Client: The target is an anti-sigma factor antagonist from uncultured Jatrophihabitans sp.

Target sequence: MTTGEESTLTVTERHDGRGSCELCLVGDVDLSSLPVLNEHVEQVLTTSPRAVGFDLSSVGFMDSSGIGVLLQVAESVATVALVNPSPPVRRLVELSGLTTVLPITDTSVVPPVSPVSPVSPVSPVSPVTS

Starting minibinder: SEYFRYYIPVITRDGKVTEELYERGYEDAERNIKYLRRILRKKGYSDDIDVDYEIIETDDGLLIIKIDLYAEKR

The two are predicted to dock like this:
Amino acid sequence: MTTGEESTLTVTERHDGRGSCELCLVGDVDLSSLPVLNEHVEQVLTTSPRAVGFDLSSVGFMDSSGIGVLLQVAESVATVALVNPSPPVRRLVELSGLTTVLPITDTSVVPPVSPVSPVSPVSPVSPVTS
Amino acid sequence: SEYFRYYIPVITRDGKVTEELYERGYEDAERNIKYLRRILRKKGYSDDIDVDYEIIETDDGLLIIKIDLYAEKR
């Protein structure tokens, strides 16, 4: 039993079947939880995804060990995105100067429920494209 | 050539700097630099990426990995 603070992390995955994956992290990302994160990342990377999103909206703490895993994924795939990072994680990434290599977005890479037409790039207003 | 600077906090849940935290800072710096080099190469920078880093301790007991990268666009 670990006394004091325990680092717990839950990771779930969504796949769109078209080369995109989103990892939803809940909890803290630090040295003690890194093995859980690494297991999921390694499994995802075996599928050779083009795009990986990290939903960090429920992550309360992240440190340099967690940044290393995010950078590993950024190196391994064509597109990485940090989706809706919590305020402390957003501050960490922005103050670190890393937004150019770990872009932040408010748009899920793989949404949890498919809307009617999320991939339609053209709206009914295409004839009025100004 | 282009210049990139990164500041990556080495954060401990204990909140105080130790030799163990410094060792972790150096390990994380080397790992992060390895991936940053590869990411920049993918973005079209040359293989000649010059890197300096140092570990800085703040008055509040945080360690910061300061990374300076100098890269030329191909």

Consultant: All structures and binding effects here are computed, not measured.

Client: What's the verdict on swapping the binder's Tyr35 to Leu?

Consultant: Unfavourable, with weaker predicted binding. On the binder's helix, Tyr35 lies against the target's Leu71, Gln72 and Glu75. The smaller leucine no longer reaches Glu75, and nearby binder residues Asp28 and Arg31 each lose a hydrogen bond. The ring probably covers this target helix better. The starting design remains the current lead.

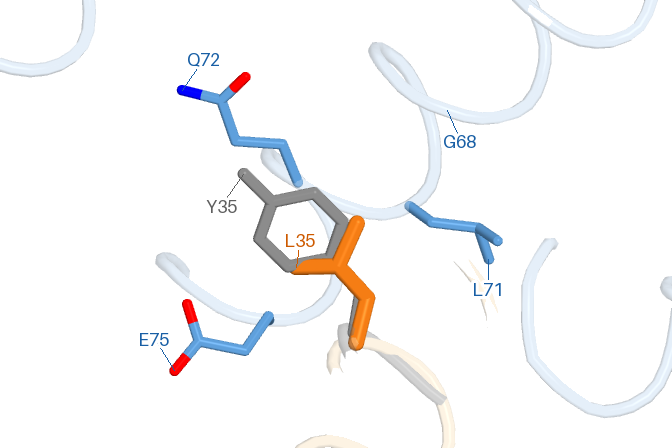
Tyr35 to Leu beside target Gly68, Leu71, Gln72 and Glu75, with the old side chain gray, the new one orange and target residues blue. The close-ups each come from a single predicted structure, whose polar contacts are dashed; the text goes by what most predictions agree on, which may be fewer bonds.

Client: Does Val10 to Lys compromise binding relative to the current lead?

Consultant: Yes, it's predicted to. Val10, on the binder's first strand, only grazes target Ser64. Lysine makes a salt bridge with target Asp63, but binder Asp28 loses its hydrogen bond to the target's Ser65 backbone, and binder Arg31 lets go of target Gly68 and Gln72. Those losses may outweigh the new charge pair.

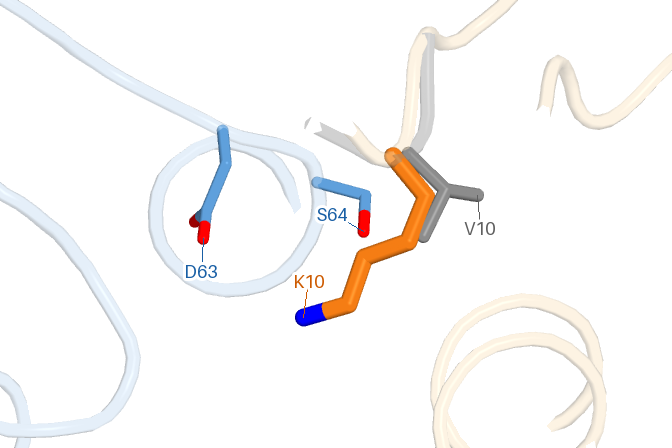
Val10 to Lys, with target Asp63 and Ser64.

Client: If Tyr6 to Phe were the only difference from the current lead, would binding remain the same?

Consultant: No, it's expected to decrease. Either ring on this strand rests against target Gly97 and Leu98, so the local contacts don't explain why removing the hydroxyl matters. Farther away, binder Pro9 gains a hydrogen bond to target Ser64, while binder Asp28 and Arg31 lose the same contacts as in the previous candidate.

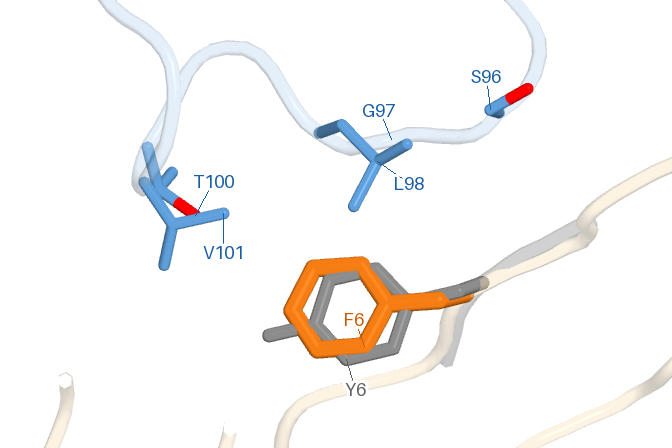
Tyr6 to Phe, with target Ser96, Gly97, Leu98, Thr100 and Val101.

Client: What is the expected affinity change for Tyr35 to Phe with Lys42 to Arg?

Consultant: A decrease. Phenylalanine keeps the tyrosine's packing partners. Farther along the binder's helix, Lys42 hydrogen-bonds to the backbone of target Ala74, Glu75 and Val77; arginine loses the Ala74 bond and the packing against Glu75. Lysine's compact charged tip may fit that helix end better, though either swap could be responsible.

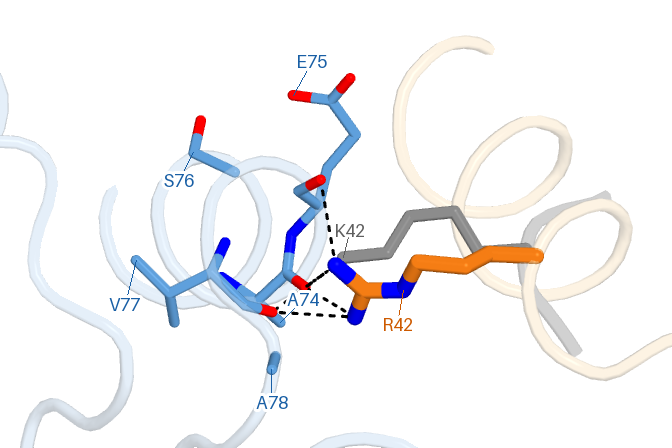
Lys42 to Arg, with target Ala74, Glu75, Ser76 and Val77.

Client: Say whether Ile8 to Leu with Ile39 to Met hurts or helps binding.

Consultant: It hurts badly in the prediction. The binder's strand residue Ile8 touches target Ser64, Ile67 and Leu98, whereas leucine keeps only Leu98. On the binder's helix, Met39 retains target Ala74, Glu75 and Val101 but loses Leu71, as does binder Leu36. Both replacements are hydrophobic, which suggests shape matters, but their effects can't be separated.

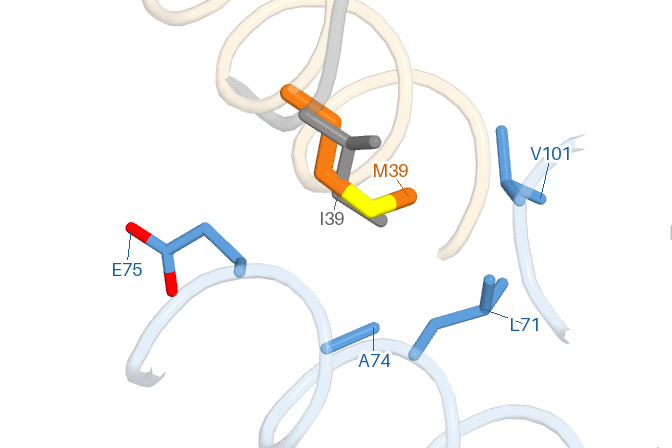
Ile39 to Met, with target Leu71, Ala74, Glu75 and Val101.

Client: Tell me whether the Val10 to Phe candidate gains or loses affinity.

Consultant: It loses predicted affinity. The ring makes fuller contact with target Ser64 than valine does, but binder Asp28 loses its packing there and its bond to the target's Ser65 backbone. As with lysine, a larger residue here seems to unsettle existing contacts.

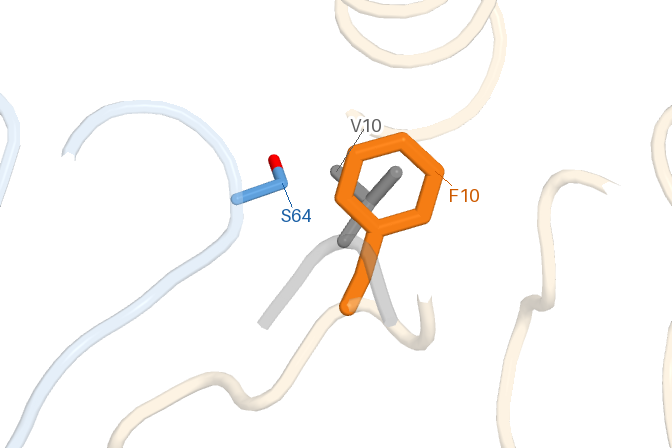
Val10 to Phe, with target Ser64.

Client: What's the verdict on Arg37 to Lys with Asp60 to Glu?

Consultant: Neutral. Computed binding is about the same. Neither binder position, 37 on the helix or 60 in a loop, holds a steady contact with the target before or after, and both swaps preserve charge. Neither is carried forward.

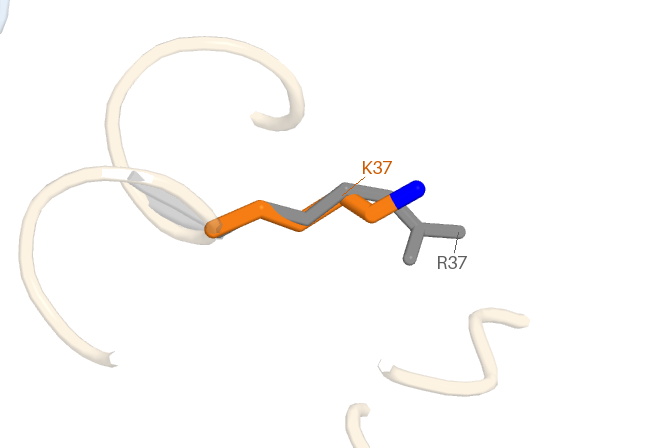
Arg37 to Lys, with no target residue close enough to draw.

Client: Does Arg24 to Tyr compromise binding?

Consultant: Yes, predicted binding falls sharply. Arg24 on the binder's helix forms a salt bridge with target Asp63. Neutral tyrosine merely brushes target Leu31, Ser64 and Ser65, and binder Asp28, Arg31 and Ile39 also lose contacts. This acidic spot appears to need a positive partner.

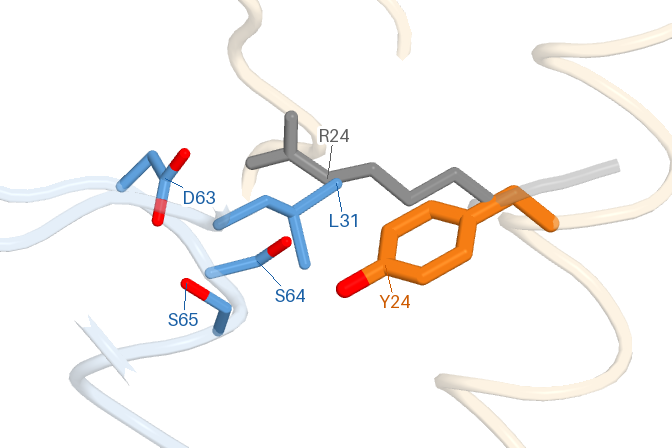
Arg24 to Tyr, with target Leu31, Asp63, Ser64 and Ser65.

Client: If Tyr6 to Phe and Tyr35 to Leu were the only differences, would binding remain the same?

Consultant: No, modelled binding decreases, as it does with each swap alone. Both positions keep their packing partners this time, including target Glu75, so reach alone can't explain leucine's showing. The binder's Asp28 and Arg31 again lose hydrogen bonds, which may contribute.

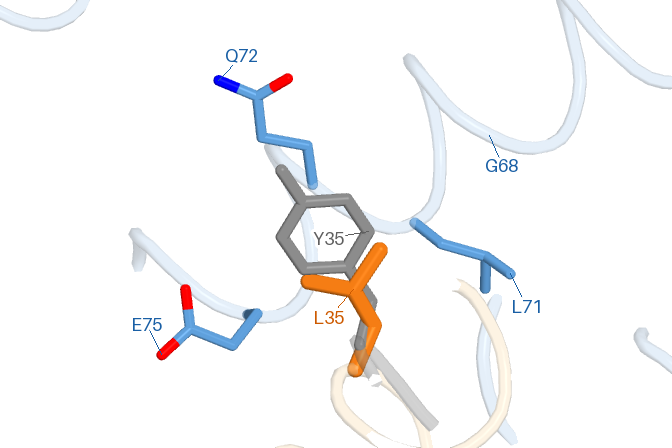
Tyr35 to Leu, with target Gly68, Leu71, Gln72 and Glu75.

Client: What is the expected affinity change for Asp28 to Phe?

Consultant: A large decrease. From the binder's helix, Asp28 hydrogen-bonds to target Ser64 and the Ser65 backbone. Phenylalanine touches both but can't make those bonds, and the backbone bond between binder Pro9 and target Ser64 also disappears. A small hydrogen-bond acceptor probably suits the start of this target helix.

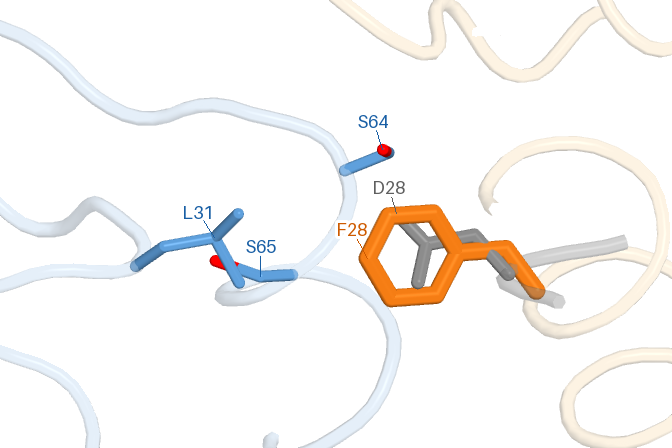
Asp28 to Phe, with target Leu31, Ser64 and Ser65.

Client: Say whether Tyr6 to Arg hurts or helps.

Consultant: It hurts predicted binding greatly. Arginine still lies against target Gly97 and Leu98 and adds a hydrogen bond to the Gly97 backbone, but binder Lys42 loses its bonds to target Ala74 and Val77. A ring may suit the surface around Leu98 better than a flexible, charged chain.

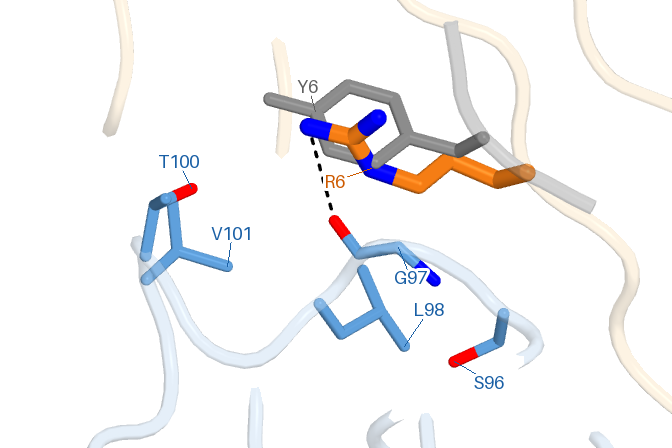
Tyr6 to Arg, with target Ser96, Gly97, Leu98, Thr100 and Val101.

Client: Tell me whether Tyr6 to Phe with Leu40 to Tyr gains or loses affinity.

Consultant: It gains predicted affinity. Leu40 on the binder's helix has no steady target contact, whereas tyrosine reaches target Val101 and hydrogen-bonds to Thr100. Binder Lys43 also gains a bond to the Thr100 backbone, and binder Arg13 settles against target Asp28. Phe6 keeps the old ring's contacts and is unfavourable alone, so the gain probably comes from Tyr40 extending the interface. This candidate becomes the current lead, with both swaps.

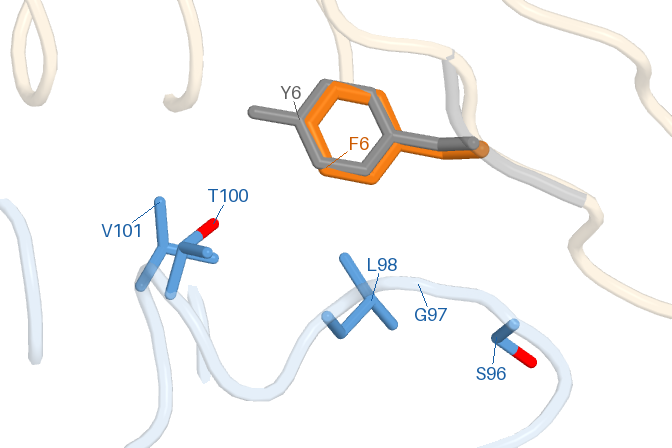
Tyr6 to Phe, with target Ser96, Gly97, Leu98, Thr100 and Val101.

Client: What's the verdict on Tyr35 to Leu in this new lead?

Consultant: Unfavourable again, with weaker computed binding. Leucine touches target Leu71, Gln72 and Glu75 just as tyrosine does. The contacts don't explain the drop, but the preference for tyrosine holds in both backgrounds.

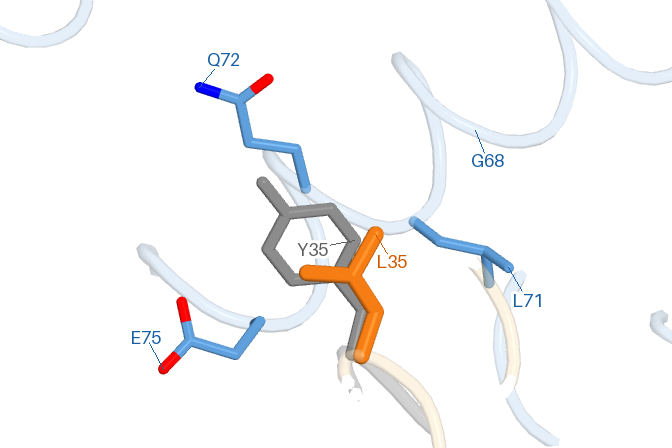
Tyr35 to Leu, with target Gly68, Leu71, Gln72 and Glu75.

Client: Does Phe6 to Tyr with Ile8 to Leu compromise binding relative to the current lead?

Consultant: Yes, according to the prediction. The restored tyrosine adds a hydrogen bond to target Thr100, while leucine keeps target Ile67 and Leu98 but loses Ser64. Both candidates containing Leu8 fare worse, hinting that isoleucine's branching fits this strand position better, although neither isolates that swap.

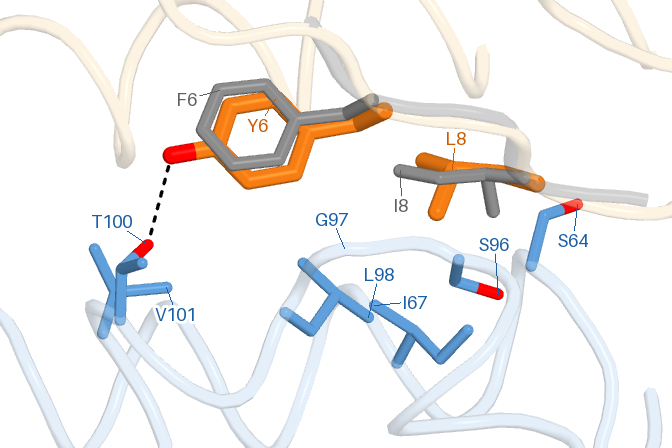
Phe6 to Tyr and Ile8 to Leu, with target Ser64, Ile67, Gly97, Leu98 and Thr100.

Client: If Tyr35 to Leu and Ile39 to Val were the only differences, would binding remain the same?

Consultant: No, it's predicted to fall steeply. Binder position 35 trades target Glu75 for Gly68, and the shorter valine no longer reaches target Leu71. Binder Tyr40 and Lys43 both lose their bonds to target Thr100. Since Leu35 alone costs less, trimming Ile39 probably adds to the damage.

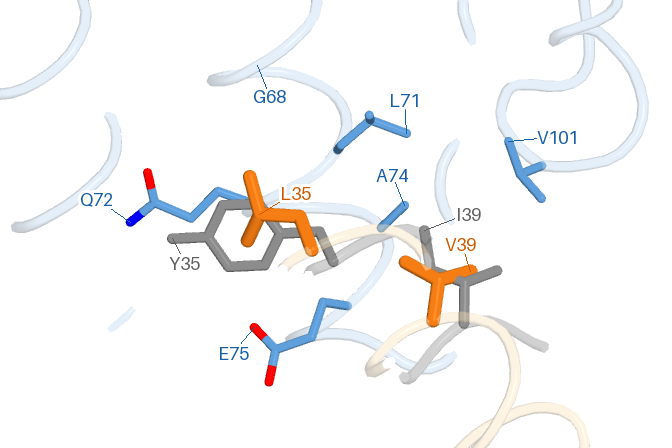
Tyr35 to Leu and Ile39 to Val, with target Gly68, Leu71, Gln72, Ala74, Glu75 and Val101.

Client: What is the expected affinity change for Thr12 to Ser?

Consultant: An increase. Thr12, in a binder loop, only skims target Phe61 and Asp63, and serine makes no steady contact. Beside it, binder Ile11 gains packing against target Asp63, while binder Arg13 loses packing against target Asp28. Removing a methyl group may let the loop settle differently, but the contacts give no clear explanation. Ser12 joins Phe6 and Tyr40 in the current lead.

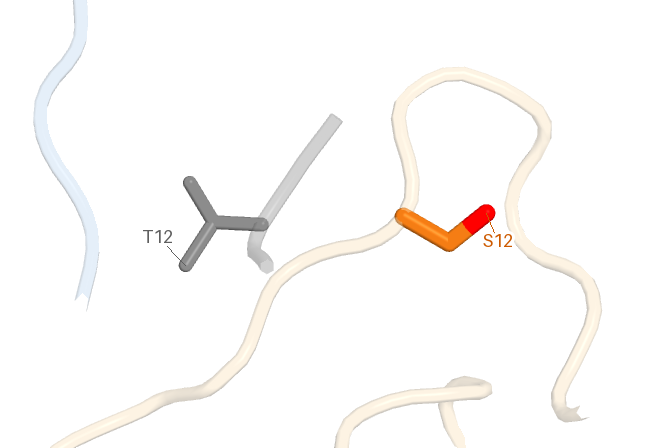
Thr12 to Ser, with the old binder laid onto the new pose and no target residue close enough to draw.

Client: Say whether Tyr35 to Arg hurts or helps.

Consultant: It hurts, with a large predicted loss. Arginine keeps the tyrosine's partners and adds target Gly68, and binder Arg38 gains a salt bridge with target Glu75. However, binder Asp28 and Asn32 lose their bonds to the target backbone at Ser65 and Gly68. The added contacts apparently can't replace those bonds and the fit of the ring.

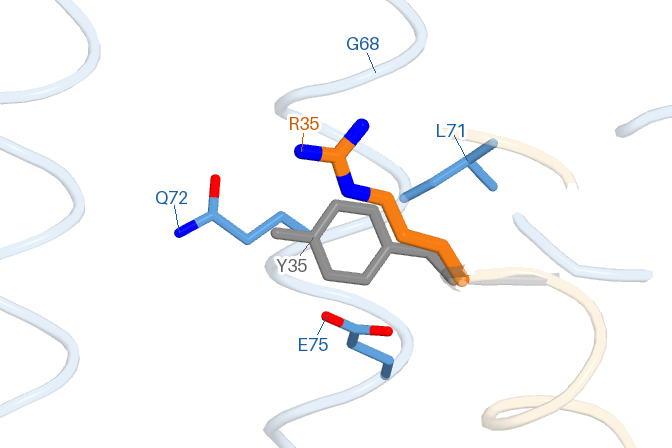
Tyr35 to Arg, with target Gly68, Leu71, Gln72 and Glu75.

Client: Tell me whether Leu36 to Ser with Ile39 to Tyr gains or loses affinity.

Consultant: It's predicted to lose a great deal, and its placement on the target is too uncertain to describe new contacts. In the current lead, both helix residues press against target Leu71, with Ile39 also meeting Ala74, Glu75 and Val101. Serine may remove hydrophobic cover and tyrosine may crowd the site, but neither can be singled out.

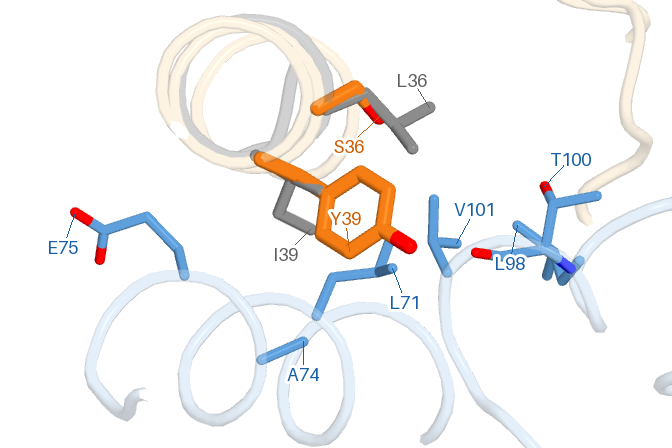
Leu36 to Ser and Ile39 to Tyr, laid onto the earlier design's pose, with target Leu71, Ala74, Glu75 and Val101.

Client: What's the verdict on Phe6 to Lys with Leu36 to Ile?

Consultant: Unfavourable, with weaker modelled binding. Isoleucine keeps the contact with target Leu71, while lysine keeps target Gly97 and Leu98 and bonds to the Gly97 backbone. That echoes arginine at binder position 6, but the contacts don't explain the loss, and either swap may contribute. Neither is kept.

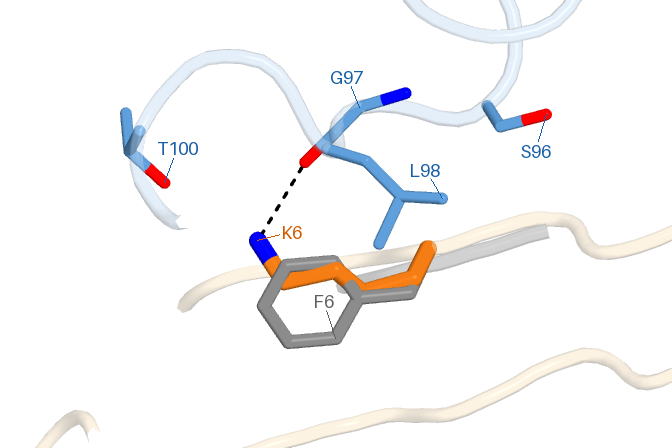
Phe6 to Lys, with target Ser96, Gly97, Leu98 and Thr100.

Client: Which design comes out best overall?

Consultant: The one carrying Tyr6 to Phe, Thr12 to Ser and Leu40 to Tyr. Its predicted binding is far better than the starting design's, and its interface is modelled with confidence.

Final sequence: SEYFRFYIPVISRDGKVTEELYERGYEDAERNIKYLRRIYRKKGYSDDIDVDYEIIETDDGLLIIKIDLYAEKR

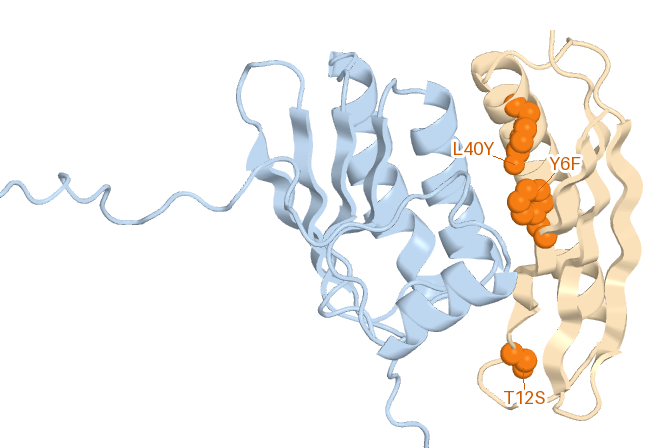
The whole final complex, with the target pale blue, the binder pale orange and side chains that differ from the start as orange spheres.

Client: So what does this target want from a binder?

Consultant: The predictions favour a strand and a helix working together. On the binder's strand, Tyr7 and Pro9 make backbone hydrogen bonds with target Ser96 and Ser64. An aromatic ring at position 6 and, probably, isoleucine at 8 suit the surface around target Leu98, while Ile11 covers target Phe61. Small residues do best at binder positions 10 and 12.

The target's acidic residues are met by arginines: binder Arg13 pairs with target Asp28 and Asp30, and binder Arg24 with target Asp63. The binder's own Asp28 supplies a small acceptor for target Ser64 and Ser65.

Along the binder's helix, the predictions favour Tyr35, Leu36 and Ile39 around target Leu71, and Lys42 against the backbone where that target helix ends. Binder Tyr40 extends the interface to target Val101; in the final design, the hydrogen bond to target Thr100 comes from binder Lys43.

They disfavour positive charge at binder position 6, bulk at 10, rings in place of Arg24 or Asp28, and replacing Tyr35. Every candidate that alters Ile8, Leu36 or Ile39 also fares worse, though always with a second swap present. Above all, they warn against gaining one contact at the expense of established hydrogen bonds.